The target was a TfoX/Sxy family protein from a Flavobacteriales bacterium. Its site was a patch of β-strands and adjoining loops, rich in methionine and phenylalanine and including several lysines.

Target sequence: MAERLRHGARSLFEQRIAEALKAQGAKPEHKKMFGGVAFMVHGNMSVGITNKGDFMVRFDGSRHAEISKWPGAKPMTFGKGDMKGFLFVDADAVESPKALEKWVTLSLALIRTLPKKTAAKSATKKPAAKAAKGAPSKKK

The starting design was a 74-residue minibinder: GEVIDALDLDEAGLEGVDVSDSEALLAVVNRLLGPEVYVTLAVFLRDNPRLTVDRVPVVDEDGRRQVRFTFRRQ

Modelled complex:
């Protein structure tokens, strides 16, 4: 019961993010990998959910110091320093539709400046050795 | 252990790279596969320090030599 409820909450969060992107005219593709989800807009990563259900956001790295001060922003650090242009956002800070919209708007401001990525080749080589789980990264 | 996920990376892109070094591997992943794979893998590795990573040479359907990285929970 508790595990099913947590799974349902994760699925609802994914739906909320997709709808927030769609409300601003994006057509997100859900790309699943390593237990998380990346939301792709014209082949460019915008936002995502980690394997533990945390929200992550990609935005213009030139604004990193500014955006790091926004409520709920947490550093995304691997190794020696922060990943410029990426942040975690506390789940509480994106619980309201308006708060989620603010972060999505920030991210899409970057994505709209990027060239559309066409699939000249599969952007991610499909893991041919995906176990019998059969969980493709592109679709649920 | 349970297989969590796998990646195929072009062998040419791994030339001179110490793939046992997580930072070096992540840099190659970012360059060859893009930031969405980089970020999700980076978070996953940070949150799962007891992973086993197997490396096996493979050949894709176009004849290109690749290395398959398979990530297993211990």
């Amino acid at each position: 019961m508790a595990e099913r409820l947590r799974h349902g909450a994760r699925s609802l969060f994914e739906q909320r993010i997709a709808e927030a992107l769609k409300a601003q005219g994006a057509k997100p593709e859900h790309k699943k990998m390593f237990g998380g989800v990346a939301f792709m807009v014209h082949g460019n990563m915008s936002v995502g959910i980690t394997n533990k259900g945390d929200f992550m956001v990609r935005f213009d790295g030139s604004r990193h110091a500014e955006i790091s001060k926004w409520p709920g922003a947490k550093p995304m650090t691997f190794g020696k320093g922060d990943m410029k242009g990426f942040l975690f956002v506390d789940a509480d800070a994106v619980e309201s539709p308006k708060a989620l919209e603010k972060w999505v708007t920030l991210s899409l401001a970057l994505i709209r400046t990027l060239p559309k990525k066409t699939a000249a080749k599969s952007a991610t080589k499909k893991p041919a050795a995906k176990a019998a789980k059969g969980a493709p990264s592109k679709k649920k | 252990g349970e297989v969590i996920d796998a990646l195929d990376l072009d062998e040419a892109g791994l030339e001179g790279v110490d793939v046992s070094d997580s930072e070096a591997l992540l840099a190659v992943v970012n360059r060859l596969l893009g930031p969405e794979v980089y970020v999700t893998l980076a978070v996953f590795l940070r949150d799962n320090p007891r992973l086993t990573v197997d490396r096996v040479p493979v050949v894709d359907e176009d004849g290109r030599r690749q290395v398959r990285f398979t990530f297993r929970r211990q």

All structures and outcomes were predicted computationally, and none was verified by experiment. Initially, the binder's second helix lay across the patch, while residues from that helix and the first and third strands gathered around the target's loop residue Phe34. Each mutant was made from, and compared with, the running best.

With p.Asp10Asn+p.Glu36Gly+p.Asp60Ala, predicted affinity fell. Binder Glu36, in the second helix, had formed a salt bridge with target Lys31 and rested against target Ala38, Met40 and Met45; glycine gave up nearly all of this. That loss probably outweighed new backbone hydrogen bonds from the binder's first strand to target Ser122 and Thr124, although no substitution was tested alone.

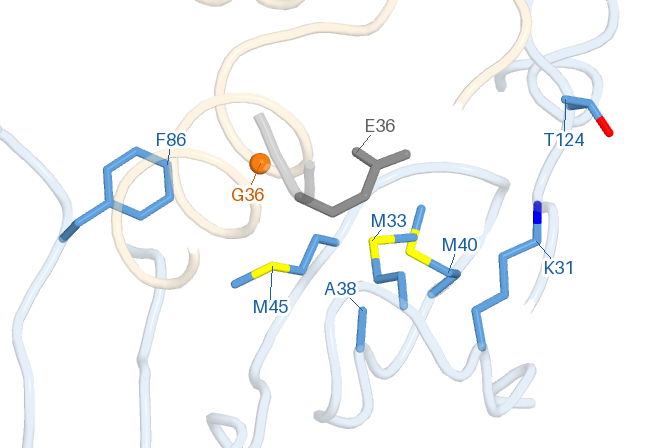
Substitution p.Glu36Gly (old side chain gray, new orange) is shown with target Lys31, Ala38, Met40 and Met45 (blue). In every panel, a dashed line is a polar contact in that particular model; the discussion ignores those that don't recur across predictions.

The mutant p.Ala42Pro+p.Phe71Tyr was far less likely to bind, by the model. Both positions kept their partners, target Phe78 and Phe34 respectively. Proline lacks the amide hydrogen needed in mid-helix, so strain in the second helix was a plausible cause, though the added hydroxyl on the third strand could have contributed.

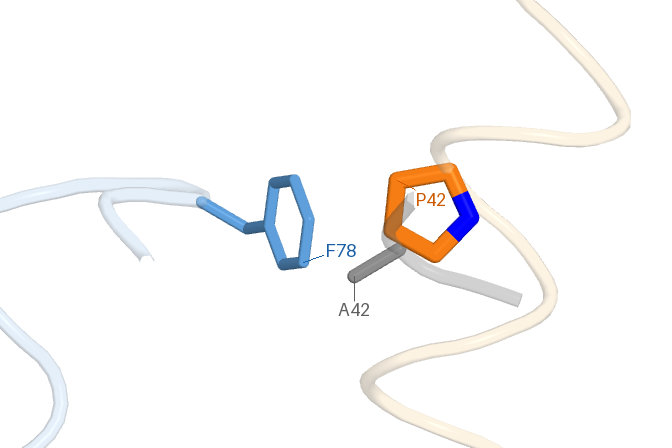
Substitution p.Ala42Pro is shown with target Phe78.

For p.Asp10Ile+p.Val43Ile+p.Asp60Ile, the modelled interaction got weaker. In the second helix, the larger Ile43 exchanged target Phe78 for Met76; the other new isoleucines made no lasting contact. The binder shifted and its Asp5 and Leu7 lost hold of target Phe34, which may explain the decline.

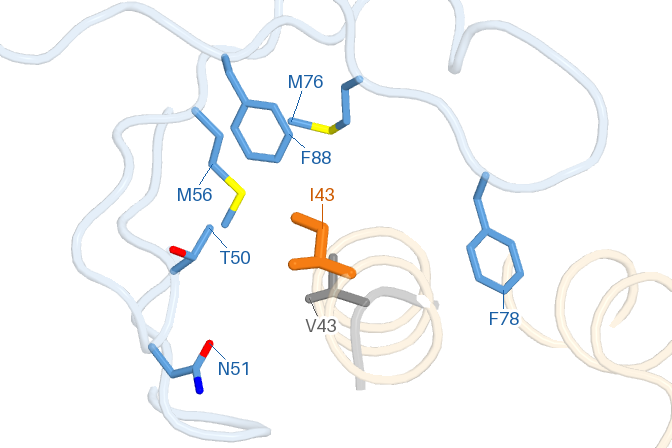
Substitution p.Val43Ile is shown with target Thr50, Met76, Phe78 and Phe88.

Predicted affinity was essentially unchanged by p.Arg31Glu+p.Tyr38Leu+p.Thr40Phe. Binder Thr40 had touched only target Met33, whereas phenylalanine also reached Met45, Ile49, Met56 and nearby target residues. Binder Leu38 still met target Met83. Position 40 thus seemed to have room for bulk, but binder Asp5 lost its hydrogen bond to the target Phe34 backbone, perhaps offsetting any gain.

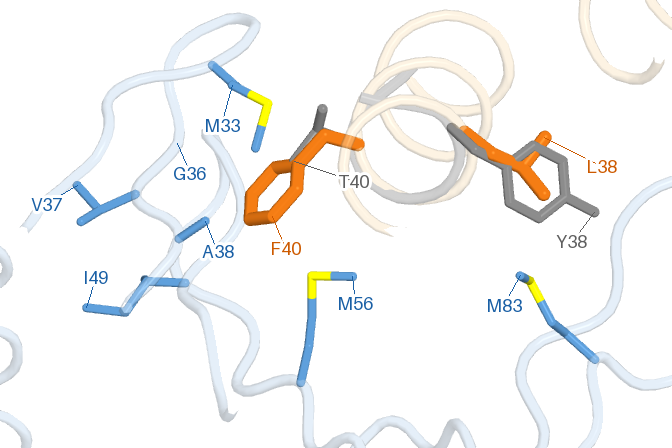
Substitutions p.Tyr38Leu+p.Thr40Phe are shown with target Met33, Ile49, Met56 and Met83.

With p.Leu41Ala+p.Phe44Leu, predicted affinity rose, and this mutant became the running best. Both smaller side chains in the second helix still touched target Phe34, and Leu44 added target Asn51. The binder resettled, bringing its Ile4 against target Phe34 and its Pro35 against target Phe86. Together, the substitutions may have relieved crowding around the Phe34 ring while keeping its surroundings nonpolar.

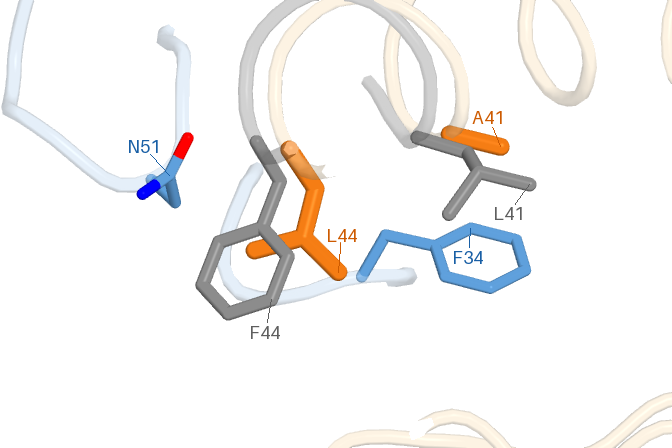
Substitutions p.Leu41Ala+p.Phe44Leu are shown with target Phe34 and Asn51.

The mutant p.Leu7Phe+p.Val39Ile was about equal by the score and was not kept. Binder Ile39 added target Met45 and Phe88 to valine's hydrophobic partners, and binder Phe7 stayed on target Phe34. Losses elsewhere, including the contact of binder Ile4 with that ring, possibly cancelled the extra packing.

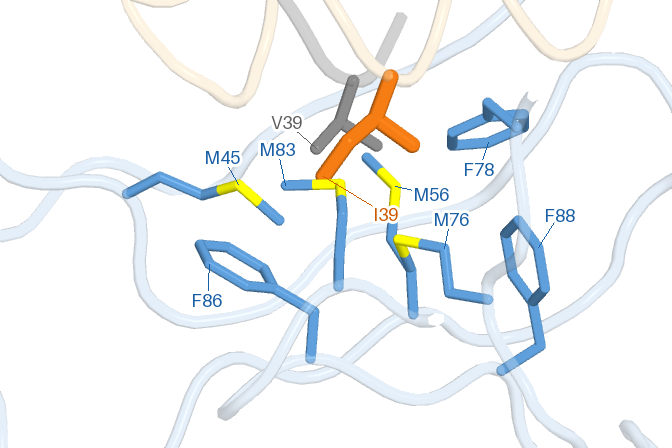
Substitution p.Val39Ile is shown with target Met45, Met56, Met76, Phe86 and Phe88.

After p.Leu7Met+p.Ala42Lys+p.Arg46Gln, predicted affinity was lower. Binder Gln46, in the second helix, retained arginine's hydrogen bond to the target Thr77 backbone but moved from target Phe88 to Phe78. Binder Lys42 also lay against Phe78, perhaps a poor setting for a charge. Binder Met7 stayed on target Phe34 while Ile4 left it, so several causes were possible.

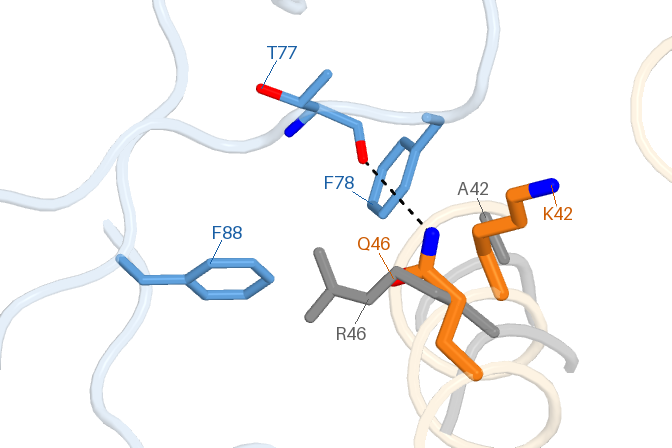
Substitutions p.Ala42Lys+p.Arg46Gln are shown with target Thr77, Phe78 and Phe88.

The pair p.Leu33Phe+p.Arg46Gln made the modelled interaction much weaker. This time binder Gln46 lacked the hydrogen bond to target Thr77. Binder position 33, in the first helix, had no stable target contact before or after, so any harm from the ring may have come through the binder's own packing.

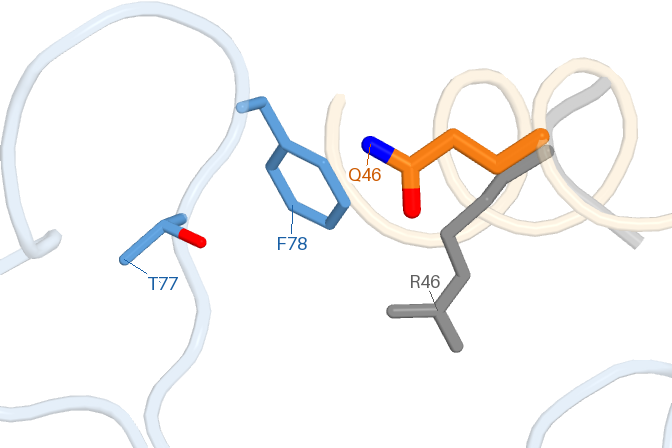
Substitution p.Arg46Gln is shown with target Thr77 and Phe78, the old binder overlaid on the new pose.

The mutant p.Leu7Asp+p.Leu44Trp was far inferior by the score. It could not be placed reliably on the target, leaving no new contacts to interpret. Both binder leucines had lain against target Phe34, where a carboxylate, a bulky indole or both were presumably unsuitable.

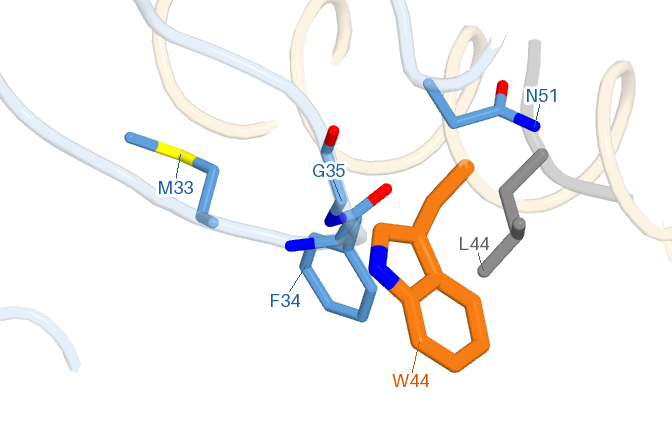
Substitution p.Leu44Trp is overlaid on the earlier pose, with target Phe34 and Asn51.

With p.Glu2Val+p.Leu33Tyr, predicted affinity fell sharply. Binder Val2 made no regular contact, and Tyr33 reached target Ala123. Meanwhile binder Glu36 lost its packing against target Lys31 and Ala38, and binder Val39 left target Phe78. A ring at position 33 may have displaced the second helix, although neither aromatic substitution there was tested alone.

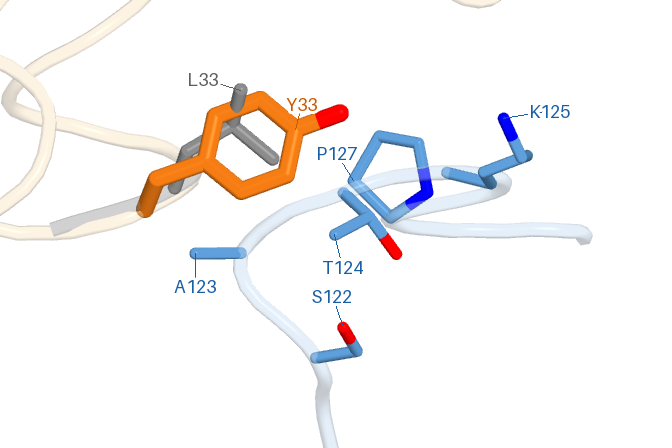
Substitution p.Leu33Tyr is shown with target Ser122, Ala123 and Thr124, the old binder overlaid on the new pose.

The combination p.Leu44Arg+p.Arg46Ile left the design much less likely to bind, by the model. No dependable arrangement of the complex emerged. Judging from the earlier contacts, it put a charge beside target Phe34 and removed the arginine that had hydrogen-bonded to target Thr77.

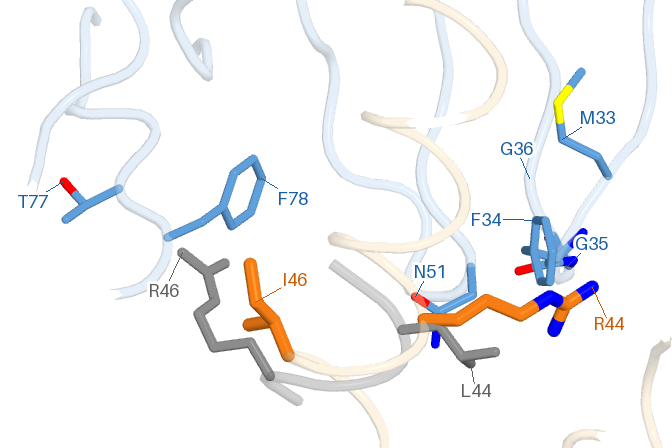
Substitutions p.Leu44Arg+p.Arg46Ile are overlaid on the earlier pose, with target Phe34, Asn51, Thr77 and Phe78.

For p.Asp5Glu+p.Ala6Met+p.Val37Ile, predicted affinity was far lower. In the binder's first strand, Glu5 kept the hydrogen bond to target Phe34 and gained a salt bridge with target Lys125, while Met6 formed a backbone hydrogen bond with target Lys126. Binder Ile37 added target Phe34. These gains did not explain the result.

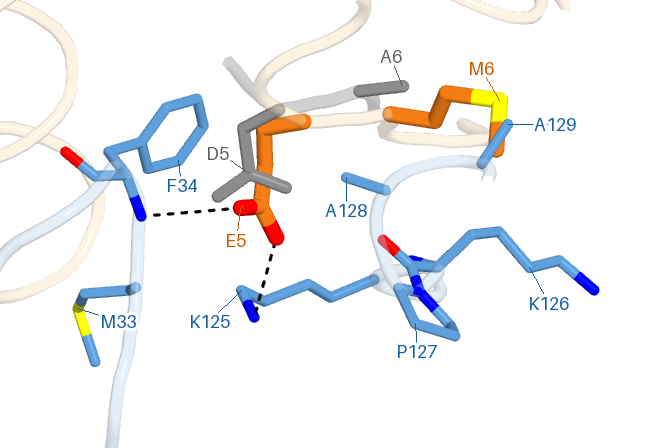
Substitutions p.Asp5Glu+p.Ala6Met are shown with target Phe34, Lys125, Lys126 and Ala128.

Under p.Ala6Ile+p.Glu36Gln, the modelled interaction weakened greatly. Binder Ile6 only grazed the target. Neutral Gln36 lost the salt bridge to target Lys31 and kept only target Met45 as a packing partner. Because glutamine resembles glutamate in size, this suggested that the charge at position 36 mattered, though a role for Ile6 remained possible.

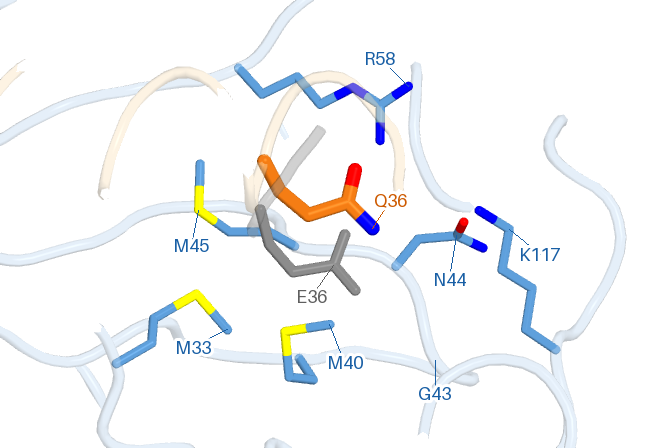
Substitution p.Glu36Gln is shown with target Met33, Met40, Met45 and Arg58.

The mutant p.Leu7Phe+p.Arg68Ala was inferior by the score. Binder Phe7 met target Phe34 as leucine had, and position 68, in the third strand, had no consistent target partner in either form. The contacts offered no explanation beyond a shift in the binder's placement.

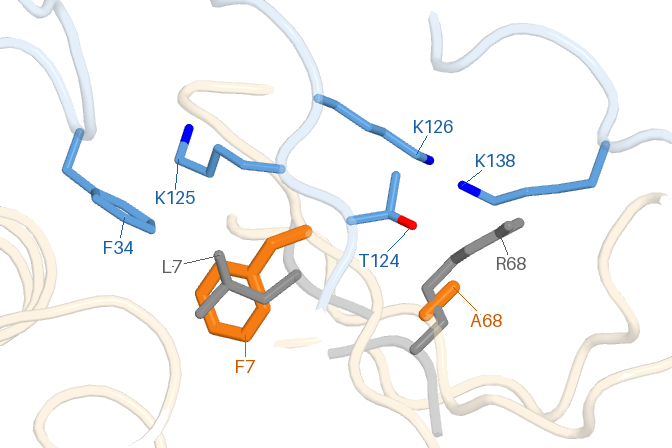
Substitutions p.Leu7Phe+p.Arg68Ala are shown with target Phe34, Thr124 and Lys125.

With p.Pro35Asp+p.Arg68Gln, predicted affinity fell. Binder Asp35, early in the second helix, still touched target Phe86, but a carboxylate probably suited that ring less than proline did. Binder Gln68 made no lasting contact; however, both mutants lacking Arg68 fared worse, so it may have had a role within the binder.

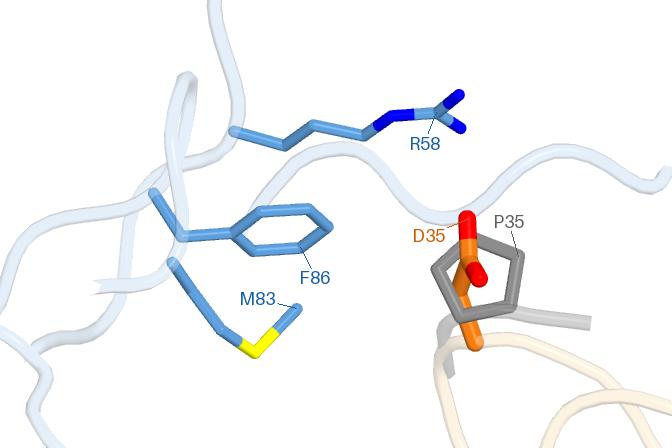
Substitution p.Pro35Asp is shown with target Arg58, Met83 and Phe86.

For p.Glu36Asp+p.Thr40Met+p.Val43Ser, the modelled interaction got stronger, and all three second-helix substitutions entered the running best. Binder Asp36 formed a salt bridge with target Arg58 in place of Lys31 and hydrogen-bonded to the target Met45 backbone. Binder Met40 extended among target Met33, Gly36, Val37, Met45 and Met56. Binder Ser43 kept only target Phe88, and binder Asp47 gained a salt bridge with target Lys52. A flexible nonpolar chain among methionines, together with new charge pairs, plausibly explained the gain, but no single substitution could be credited.

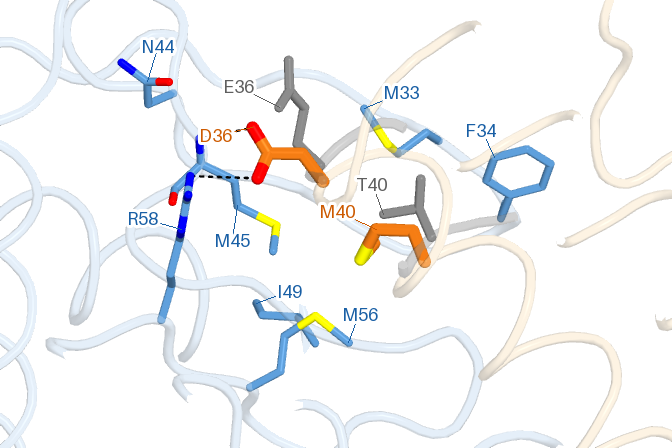
Substitutions p.Glu36Asp+p.Thr40Met are shown with target Met33, Met45, Met56 and Arg58.

The mutant p.Tyr38Phe+p.Asp47Asn was less likely to bind, by the model. Binder Phe38 kept tyrosine's contacts with target Phe78 and Met83. Binder Asn47, at the end of the second helix, traded the salt bridge with target Lys52 for a hydrogen bond to target Asn51, apparently a poor exchange, although the missing tyrosine hydroxyl might also have mattered.

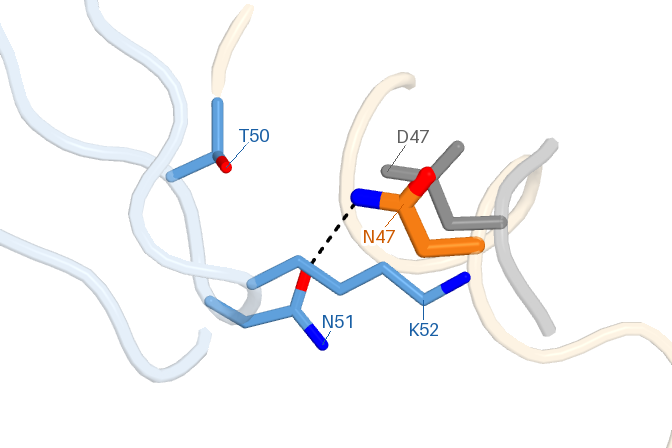
Substitution p.Asp47Asn is shown with target Thr50, Asn51 and Lys52.

The best design overall carried p.Glu36Asp+p.Thr40Met+p.Leu41Ala+p.Val43Ser+p.Phe44Leu: GEVIDALDLDEAGLEGVDVSDSEALLAVVNRLLGPDVYVMAASLLRDNPRLTVDRVPVVDEDGRRQVRFTFRRQ

It was superior to the starting design by the score, and its interface was predicted with confidence.

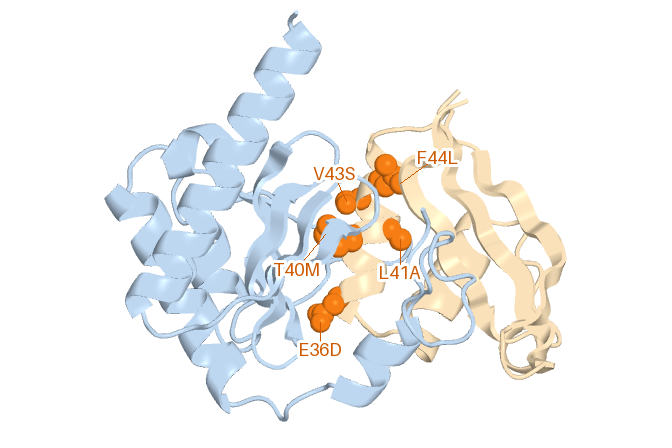
The final complex is shown with the target pale blue, the binder pale orange and the substituted side chains as orange spheres.

The predictions favored a binder whose second helix laid nonpolar side chains on the target's methionines and phenylalanines: Pro35, Tyr38, Val39, a long Met40 and a small Ala42, with a compact residue at 43. They also favored enclosing target Phe34 with binder Ile4, Leu7, Val37, Phe71 and the modestly sized Ala41 and Leu44, while binder Asp5 hydrogen-bonded to its backbone. Acidic residues at binder positions 36 and 47 paired with target Arg58 and Lys52. Disfavored mutants, always carrying several substitutions, included those that neutralized these acids, put proline at 42, placed charge at 7 or 44 or tryptophan at 44, introduced a ring at 33, or replaced binder Arg46 or Arg68. Additional contacts alone did not reliably raise predicted affinity.